# Reading the interface of a minibinder for VV2_1464

The starting design is a 75-residue, three-helix minibinder set against the UPF0145 protein VV2_1464 of Vibrio vulnificus. None of these binders has been made or tested; their structures and binding effects are all predictions.

Target sequence: MIVTTTQHIEGKKIIAYKGVIAGEAILGANLFKDLFAGIRDMVGGRSGTYERELERARTIAFQELEQKARELGANAIVGVDIDYEVLGQSNGMLMVSASGTAVVIE

Starting design: SFLDELIRLAEAALKRMIRDAGGDEGERRDRRDMVSILERLRAASRMRGPDAALLRIADDFDRLMDRRERRAAAR

Predicted starting complex, target first:
Amino acid sequence: MIVTTTQHIEGKKIIAYKGVIAGEAILGANLFKDLFAGIRDMVGGRSGTYERELERARTIAFQELEQKARELGANAIVGVDIDYEVLGQSNGMLMVSASGTAVVIE
Amino acid sequence: SFLDELIRLAEAALKRMIRDAGGDEGERRDRRDMVSILERLRAASRMRGPDAALLRIADDFDRLMDRRERRAAAR
């Protein structure tokens, strides 16, 4: 399934709009303490634990997004956007959200 | 990129700080410092900054979070 941030797919025609969909995953990490530890890993040329957890959460969110698109009979997702939200009170859970428009292309 | 993701994460954190904030001067200082960190991250994302500037952003964020944690524990 083609998943893209663009509103259209070059060489393809959107023949149906199936609706807006979202996929989500929750990280249990302390957002405020761990957010920027990844900068030090990046400067040191290392793939850090925070980077791996964020990648995992994005993967889960995208898998959910694709599953919802398939359930609507779509074969592509356009206008994809990734957002982050802090959940919970002082313990700071992070939600990764992916959204987009499920479409049929030919 | 990783920096673009950190910017989005920092934006989410700032939204939460604004939503939860009272009129406390310490909380207003924290929000101002977070805005400064965000602006510096955005600049570094457009044009890769030197490693020292990136490490300073990380240090400033750690100090901000330590200050917030101490204030919360004193309540």
């Amino acid at each position: 399934m083609i998943v893209t941030t663009t509103q259209h797919i070059e060489g393809k025609k959107i023949i149906a709009y199936k609706g807006v969909i979202a996929g989500e995953a929750i990280l249990g990490a302390n957002l405020f303490k761990d957010l920027f530890a990844g900068i030090r890993d990046m400067v040191g040329g290392r793939s850090g634990t925070y980077e791996r957890e964020l990648e995992r959460a994005r993967t889960i969110a995208f898998q959910e997004l694709e599953q919802k698109a398939r359930e609507l009979g779509a074969n592509a997702i356009v206008g994809v956007d990734i957002d982050y939200e802090v959940l919970g009170q002082s313990n700071g859970m992070l939600m990764v959200s992916a959204s987009g428009t499920a479409v049929v292309i030919e | 990129s990783f920096l673009d993701e950190l910017i989005r994460l920092a934006e989410a954190a700032l939204k939460r700080m604004i939503r939860d904030a009272g009129g406390d001067e310490g909380e207003r200082r924290d929000r101002r410092d977070m805005v400064s960190i965000l602006e510096r991250l955005r600049a570094a994302s457009r044009m890769r900054g030197p490693d020292a500037a990136l490490l300073r952003i990380a240090d400033d964020f750690d100090r901000l979070m330590d200050r917030r944690e101490r204030r919360a524990a004193a309540r």

Binder helix 1 lies between the target's helices and the strand carrying target Tyr84. Helix 2 touches target Phe36, while helix 3 covers the target's hydrophobic stretch from Phe32 to Val43 and forms salt bridges with its Arg40 and Lys33. Each candidate is built from and compared with the reference, the best design so far.

## L6A + D51E

Q: Binder Leu6 rests on target Leu35, Phe36 and Ile39, and binder Asp51 on target Val43. Does L6A + D51E compromise recognition?

A: No, predicted recognition is about the same, and the reference stays. The pose shifts, with Ala6 meeting target Ile39 and Met42, which may offset the lost bulk.

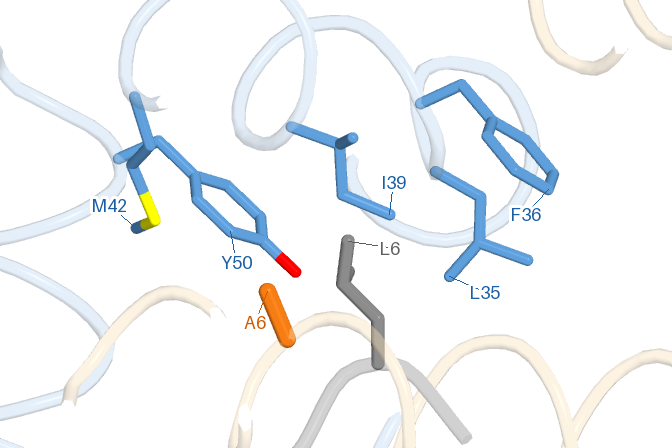
L6A, with the old side chain gray, the new one orange, and target residues including Leu35 and Ile39 blue. Only one of the repeated predictions is pictured each time, with dashes for its possible hydrogen bonds; only those that persist from model to model count as bonds in the text.

## L6I + R8Y + M65Y

Q: Near binder Leu6, Arg8 bonds to target Asp83 and the Ile82 backbone; binder Met65 touches target Phe32. How does L6I + R8Y + M65Y alter the interaction?

A: The modelled interaction is essentially unaltered, so nothing is kept. Tyr8 loses both polar links, while Tyr65 hydrogen-bonds to target Asn30, possibly an even trade.

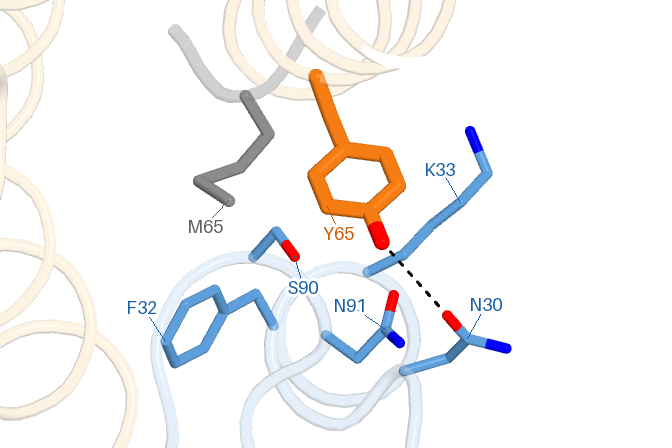
M65Y beside target Asn30, Phe32 and Lys33.

## F2T + E5D + E69Y

Q: Binder Phe2 covers target Ile39 and Met42, while binder Glu5 and Glu69 pair with target Arg58 and Lys33. Does F2T + E5D + E69Y improve affinity?

A: No, predicted affinity drops. No reliable pose emerges, so lost packing and disturbed salt bridges are only plausible causes.

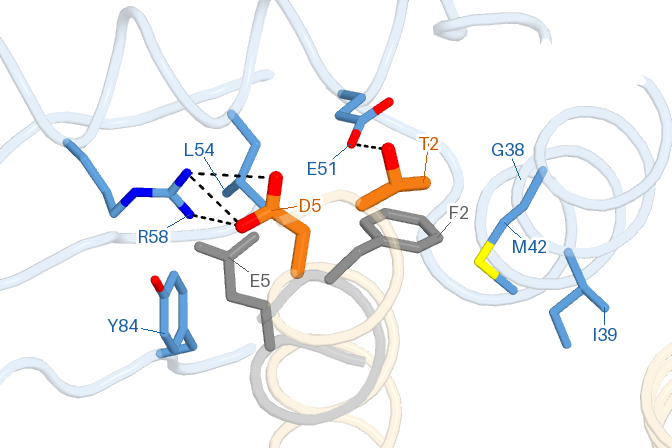
F2T and E5D near target Met42, Glu51 and Arg58.

## L9I + M34F

Q: Binder Leu9 contacts target Leu35, Tyr84 and Leu94; Met34, in binder helix 2, has no steady target partner. What is the expected effect of L9I + M34F?

A: It is expected to enhance binding and becomes the reference. Ile9 reaches target Tyr50 and Leu54 as well as Tyr84 and Leu94, while Phe34 makes no steady contact. Isoleucine's branching may suit this hydrophobic patch, though neither substitution is tried alone.

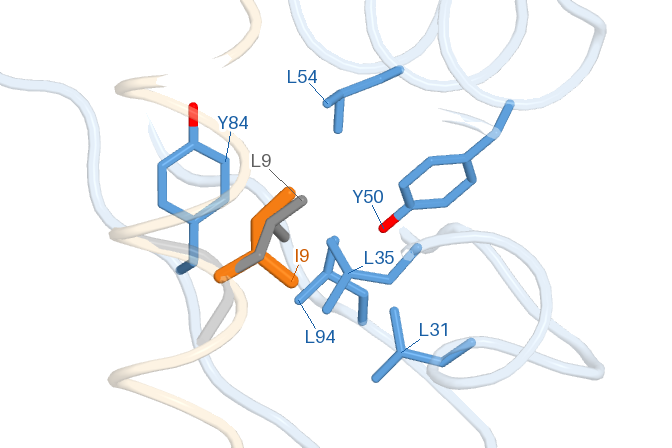
L9I among target Tyr50, Leu54, Tyr84 and Leu94.

## L6I + A58V + R68V

Q: Binder Leu6 touches target Leu35, Ile39 and Tyr50, binder Ala58 sits against target Ile39 and Arg40, and binder Arg68 grazes target Phe32. Would L6I + A58V + R68V help or hurt?

A: It is predicted to hurt. Ile6 loses target Leu35, and Val58 loses a backbone hydrogen bond with target Arg40, perhaps because it crowds a close approach.

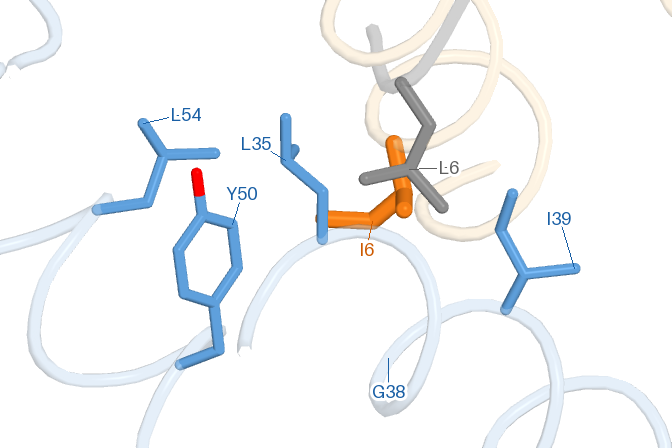
L6I beside target Leu35, Ile39 and Tyr50.

## A12Y + A58Q + M65V

Q: Binder Ala12 faces target Tyr84, Ala58 faces target Arg40, and Met65 covers target Phe32 and Phe36. Which binds more tightly, A12Y + A58Q + M65V or the reference?

A: The reference, by a wide predicted margin. The candidate cannot be placed reliably; there may be too little room where the alanines sit.

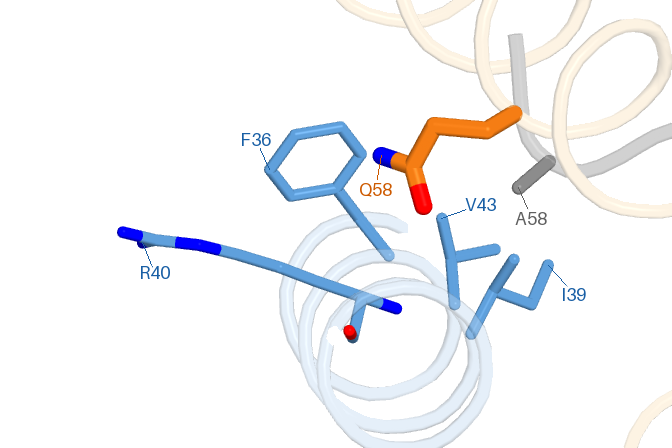
A58Q near target Phe36, Ile39 and Arg40.

## D51T + D62L

Q: In binder helix 3, Asp51 touches target Val43, and Asp62 meets target Phe36 and pairs with Arg40. Does D51T + D62L compromise recognition?

A: Yes, predicted recognition suffers badly, and the pose is uncertain. Leucine cannot form the salt bridge, a likely contributor.

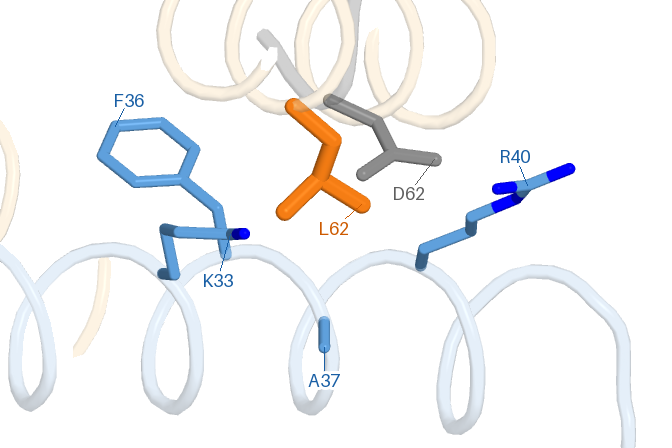
D62L near target Phe36 and Arg40, with the old binder laid onto the new pose.

## F2K + L6A + A13G

Q: Along binder helix 1, Phe2 touches target Met42 and Glu51, Leu6 target Ile39, and Ala13 target Phe32. How does F2K + L6A + A13G alter the interaction?

A: The computed interaction hardly changes, and the reference stands. Lys2 keeps target Met42 and forms a salt bridge with Glu51, which may compensate for thinner packing.

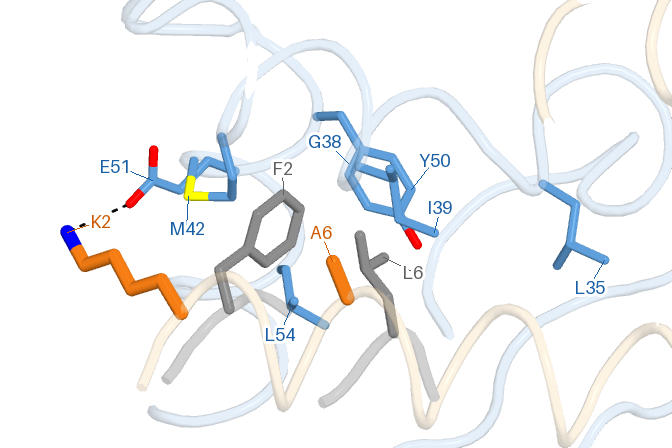
F2K and L6A near target Ile39, Met42 and Glu51.

## A10L + L54W

Q: Binder Ala10 only brushes target Leu35, and binder Leu54 leans on target Val43. Does A10L + L54W improve affinity?

A: No, predicted affinity falls sharply, leaving no trustworthy pose. Both substitutions add bulk, so crowding is a reasonable guess.

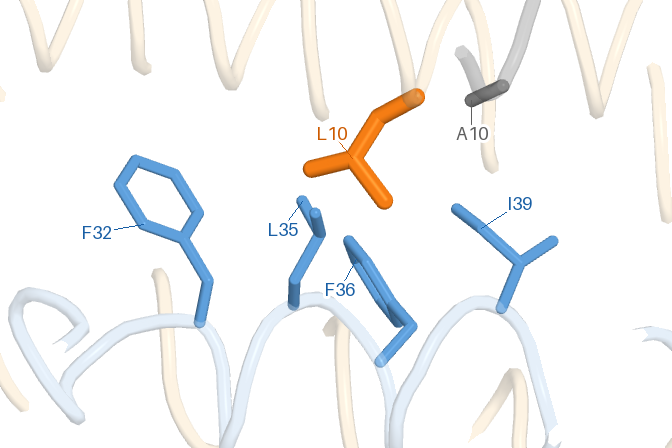
A10L near target Leu35 and Phe36, with the old binder overlaid on the new pose.

## E5L + L6A

Q: Binder Glu5 pairs with target Arg58 and hydrogen-bonds to Tyr84; binder Leu6 contacts target Leu35, Ile39 and Tyr50. What should E5L + L6A do?

A: It is expected to diminish binding. Leu5 lies against the same partners without either polar bond, and Ala6 loses target Tyr50. Since earlier candidates tolerate L6A, suspicion leans toward Leu5.

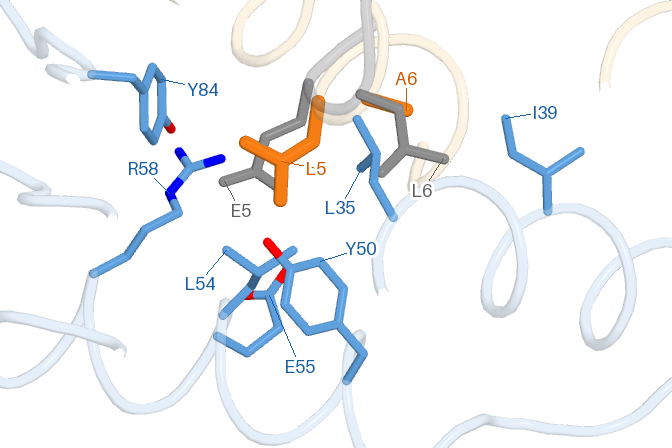
E5L and L6A near target Ile39, Arg58 and Tyr84.

## L6A + E27D

Q: Binder Leu6 still meets target Leu35, Ile39 and Tyr50, while Glu27 in binder helix 2 has no lasting target contact. Would L6A + E27D help or hurt?

A: It is predicted to help slightly, and both substitutions carry forward. Ala6 keeps only target Ile39, but binder Leu3, Ala10 and Met17 gain contacts. A smaller side chain may let helix 1 settle differently.

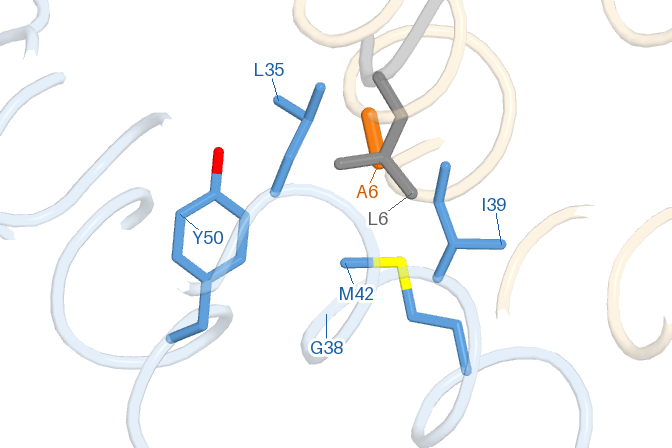
L6A beside target Leu35, Ile39 and Tyr50.

## E5Y + D20L

Q: Binder Glu5 bonds to target Arg58 and Tyr84, and binder Asp20 grazes target Gln89. Which binds more tightly, E5Y + D20L or the reference?

A: The reference is predicted to. Tyr5 lies against target Arg58, Ile82 and Tyr84, apparently a poor exchange for the polar bonds. Leu20 remains peripheral.

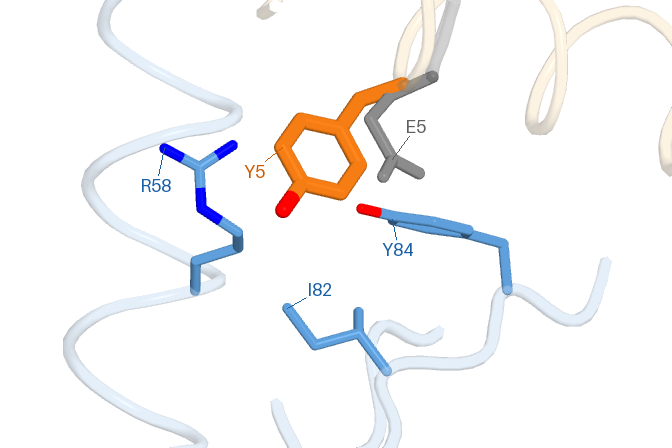
E5Y among target Arg58, Ile82 and Tyr84.

## A13G + L55D

Q: Binder Ala13 touches target Phe32 and Leu35, and binder Leu55 spans target Arg40 and Val43. Does A13G + L55D compromise recognition?

A: Yes, modelled recognition weakens. Asp55 gains a salt bridge to target Arg40 but leaves Val43, and Gly13 scarcely reaches the target. The charge pair seemingly fails to repay the lost hydrophobic contact.

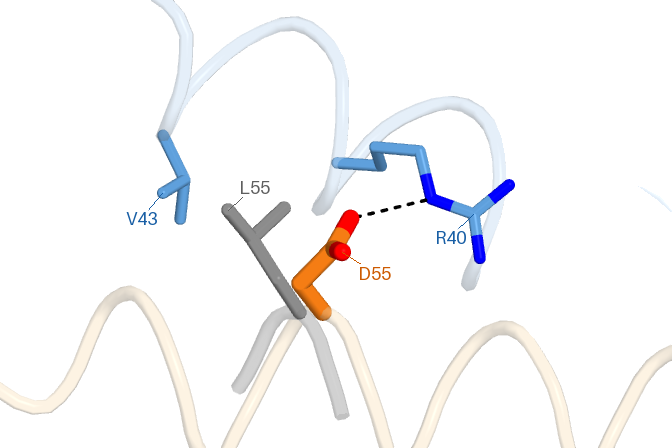
L55D beside target Arg40 and Val43.

## M17L + A58Y

Q: Binder Met17 touches target Phe32, while binder Ala58 nestles against target Phe36 and Arg40. How does M17L + A58Y alter the interaction?

A: The predicted interaction is greatly diminished, with no dependable pose. Again, position 58 may lack room for a larger residue.

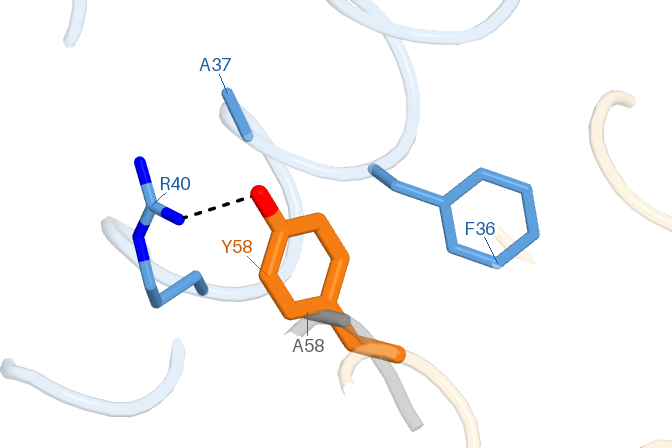
A58Y near target Phe36, Ala37 and Arg40.

## A52P + F61H

Q: Ala52, early in binder helix 3, has no steady target contact; binder Phe61 meets target Leu35 and Phe36. Does A52P + F61H improve affinity?

A: Yes, predicted affinity improves, giving a new reference. His61 contacts target Phe32 and Phe36, while Pro52 stays off the interface. The smaller ring may fit better, or proline may steady the start of the helix.

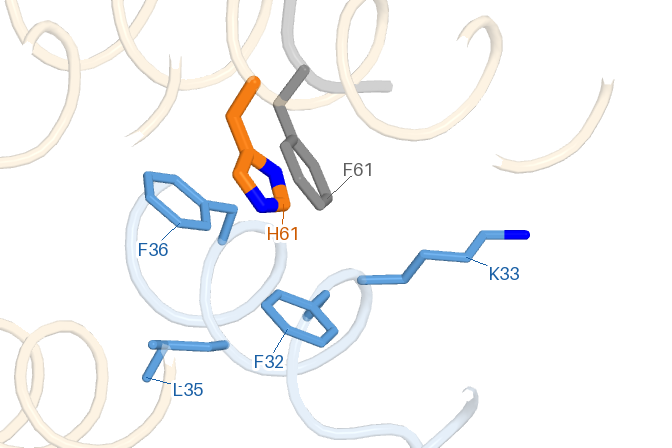
F61H beside target Phe32, Leu35 and Phe36.

## A6I + I9V + H61F

Q: Binder Ala6 touches target Leu35 and Ile39, Ile9 fills a patch including target Leu54, and His61 meets target Phe32 and Phe36. What is expected of A6I + I9V + H61F?

A: It is expected to diminish binding. Val9 falls short of target Leu54, while Ile6 and Phe61 keep the same partners. The shorter side chain may matter, as may undoing F61H.

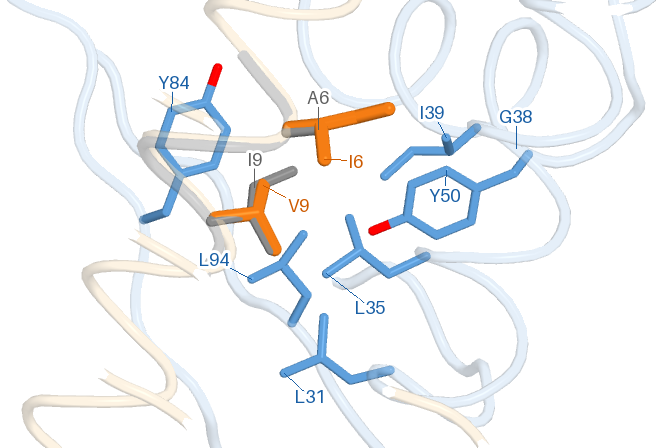
I9V and A6I near target Leu35, Ile39 and Tyr84.

## L55F + D62W

Q: Binder Leu55 lies on target Arg40 and Val43, and binder Asp62 pairs with that arginine. Would L55F + D62W help or hurt?

A: It is predicted to hurt severely, and no convincing pose remains. Removing the acid and adding two aromatic side chains probably disrupts the fit around target Arg40.

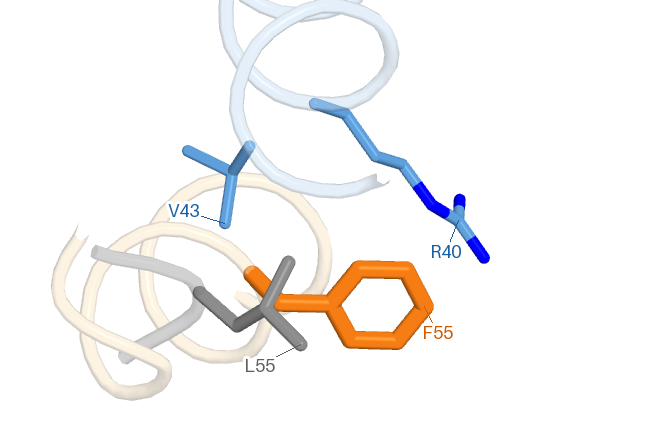
L55F beside target Arg40 and Val43.

## F2V + M65Y

Q: Binder Phe2 sits among target Gly38, Ile39, Met42, Tyr50, Glu51 and Leu54; binder Met65 touches target Phe32. Which binds more tightly, F2V + M65Y or the reference?

A: The reference is predicted to bind far more tightly. Val2 retains only target Glu51. Tyr65 hydrogen-bonds to target Asn30, as in an earlier tolerated candidate, so the emptied pocket is the likelier cause.

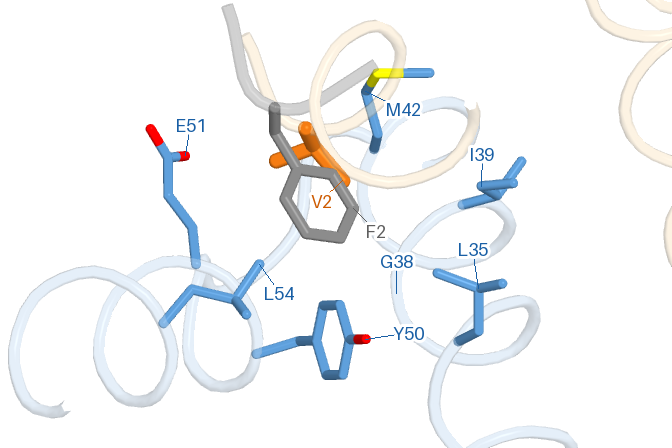
F2V near target Ile39, Met42, Tyr50 and Glu51.

## E5S + A21G + D51E

Q: Binder Glu5 bonds to target Arg58 and Tyr84, Ala21 sits in a binder loop off the interface, and Asp51 grazes target Val43. Does E5S + A21G + D51E compromise recognition?

A: No, predicted recognition improves, and all three are kept. Ser5 gives up both bonds, while binder Glu51 rests on target Val43 and binder Arg19 pairs with target Glu85. That pair also appears in weaker candidates, so the contacts do not fully explain the gain.

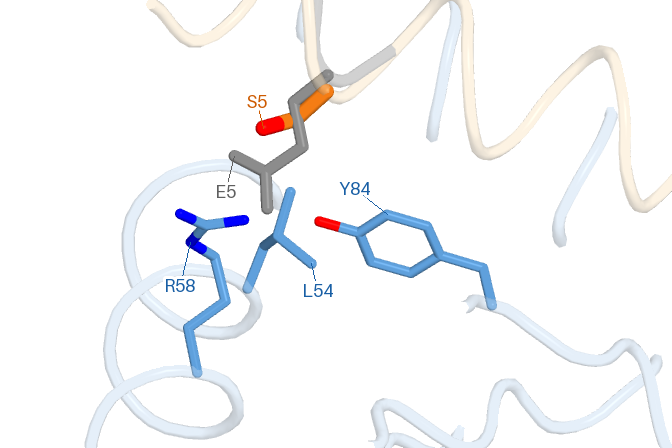
E5S near target Leu54, Arg58 and Tyr84.

## The resulting design

This last candidate is the best overall, carrying E5S + L6A + L9I + A21G + E27D + M34F + D51E + A52P + F61H. It is predicted to bind far better than the start, with moderate confidence in the modelled interface.

Final design: SFLDSAIRIAEAALKRMIRDGGGDEGDRRDRRDFVSILERLRAASRMRGPEPALLRIADDHDRLMDRRERRAAAR

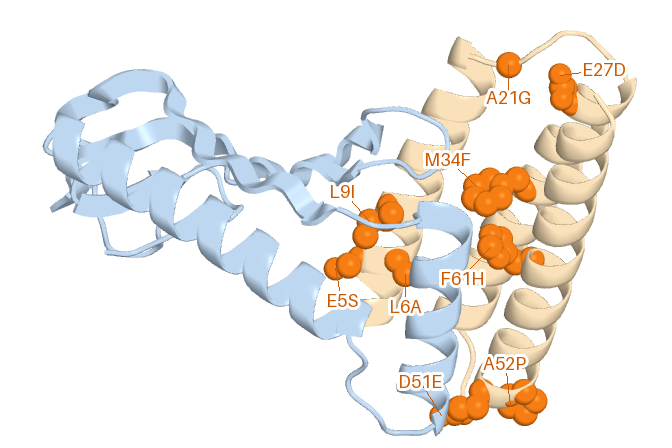
The final complex, with the target pale blue, the binder pale orange and side chains that differ from the start as orange spheres.

## What this target wants

Because the substitutions come in groups, preferences at single positions are inferences. On binder helix 1, the predictions favor Phe2 in the pocket around target Met42 and Tyr50, and Ile9 against target Leu35, Leu54, Tyr84 and Leu94. Position 2 appears to tolerate lysine, but candidates with threonine or valine fare worse. Small Ser5 and Ala6 suit the best design, whereas aspartate, leucine and tyrosine at position 5 accompany losses. Binder Arg8, Arg16 and Arg19 supply polar links along the target's strand.

On binder helix 3, the predictions favor hydrophobic Leu54 and Leu55 over target Val43, a small Ala58, and acidic Asp59 and Asp62 paired with target Arg40. Binder His61 covers target Phe32 and Phe36. The clearest things to avoid are enlarging Ala58 and exchanging Asp62 for a hydrophobic residue; added bulk at binder positions 10, 12, 54 and 55 is also suspect.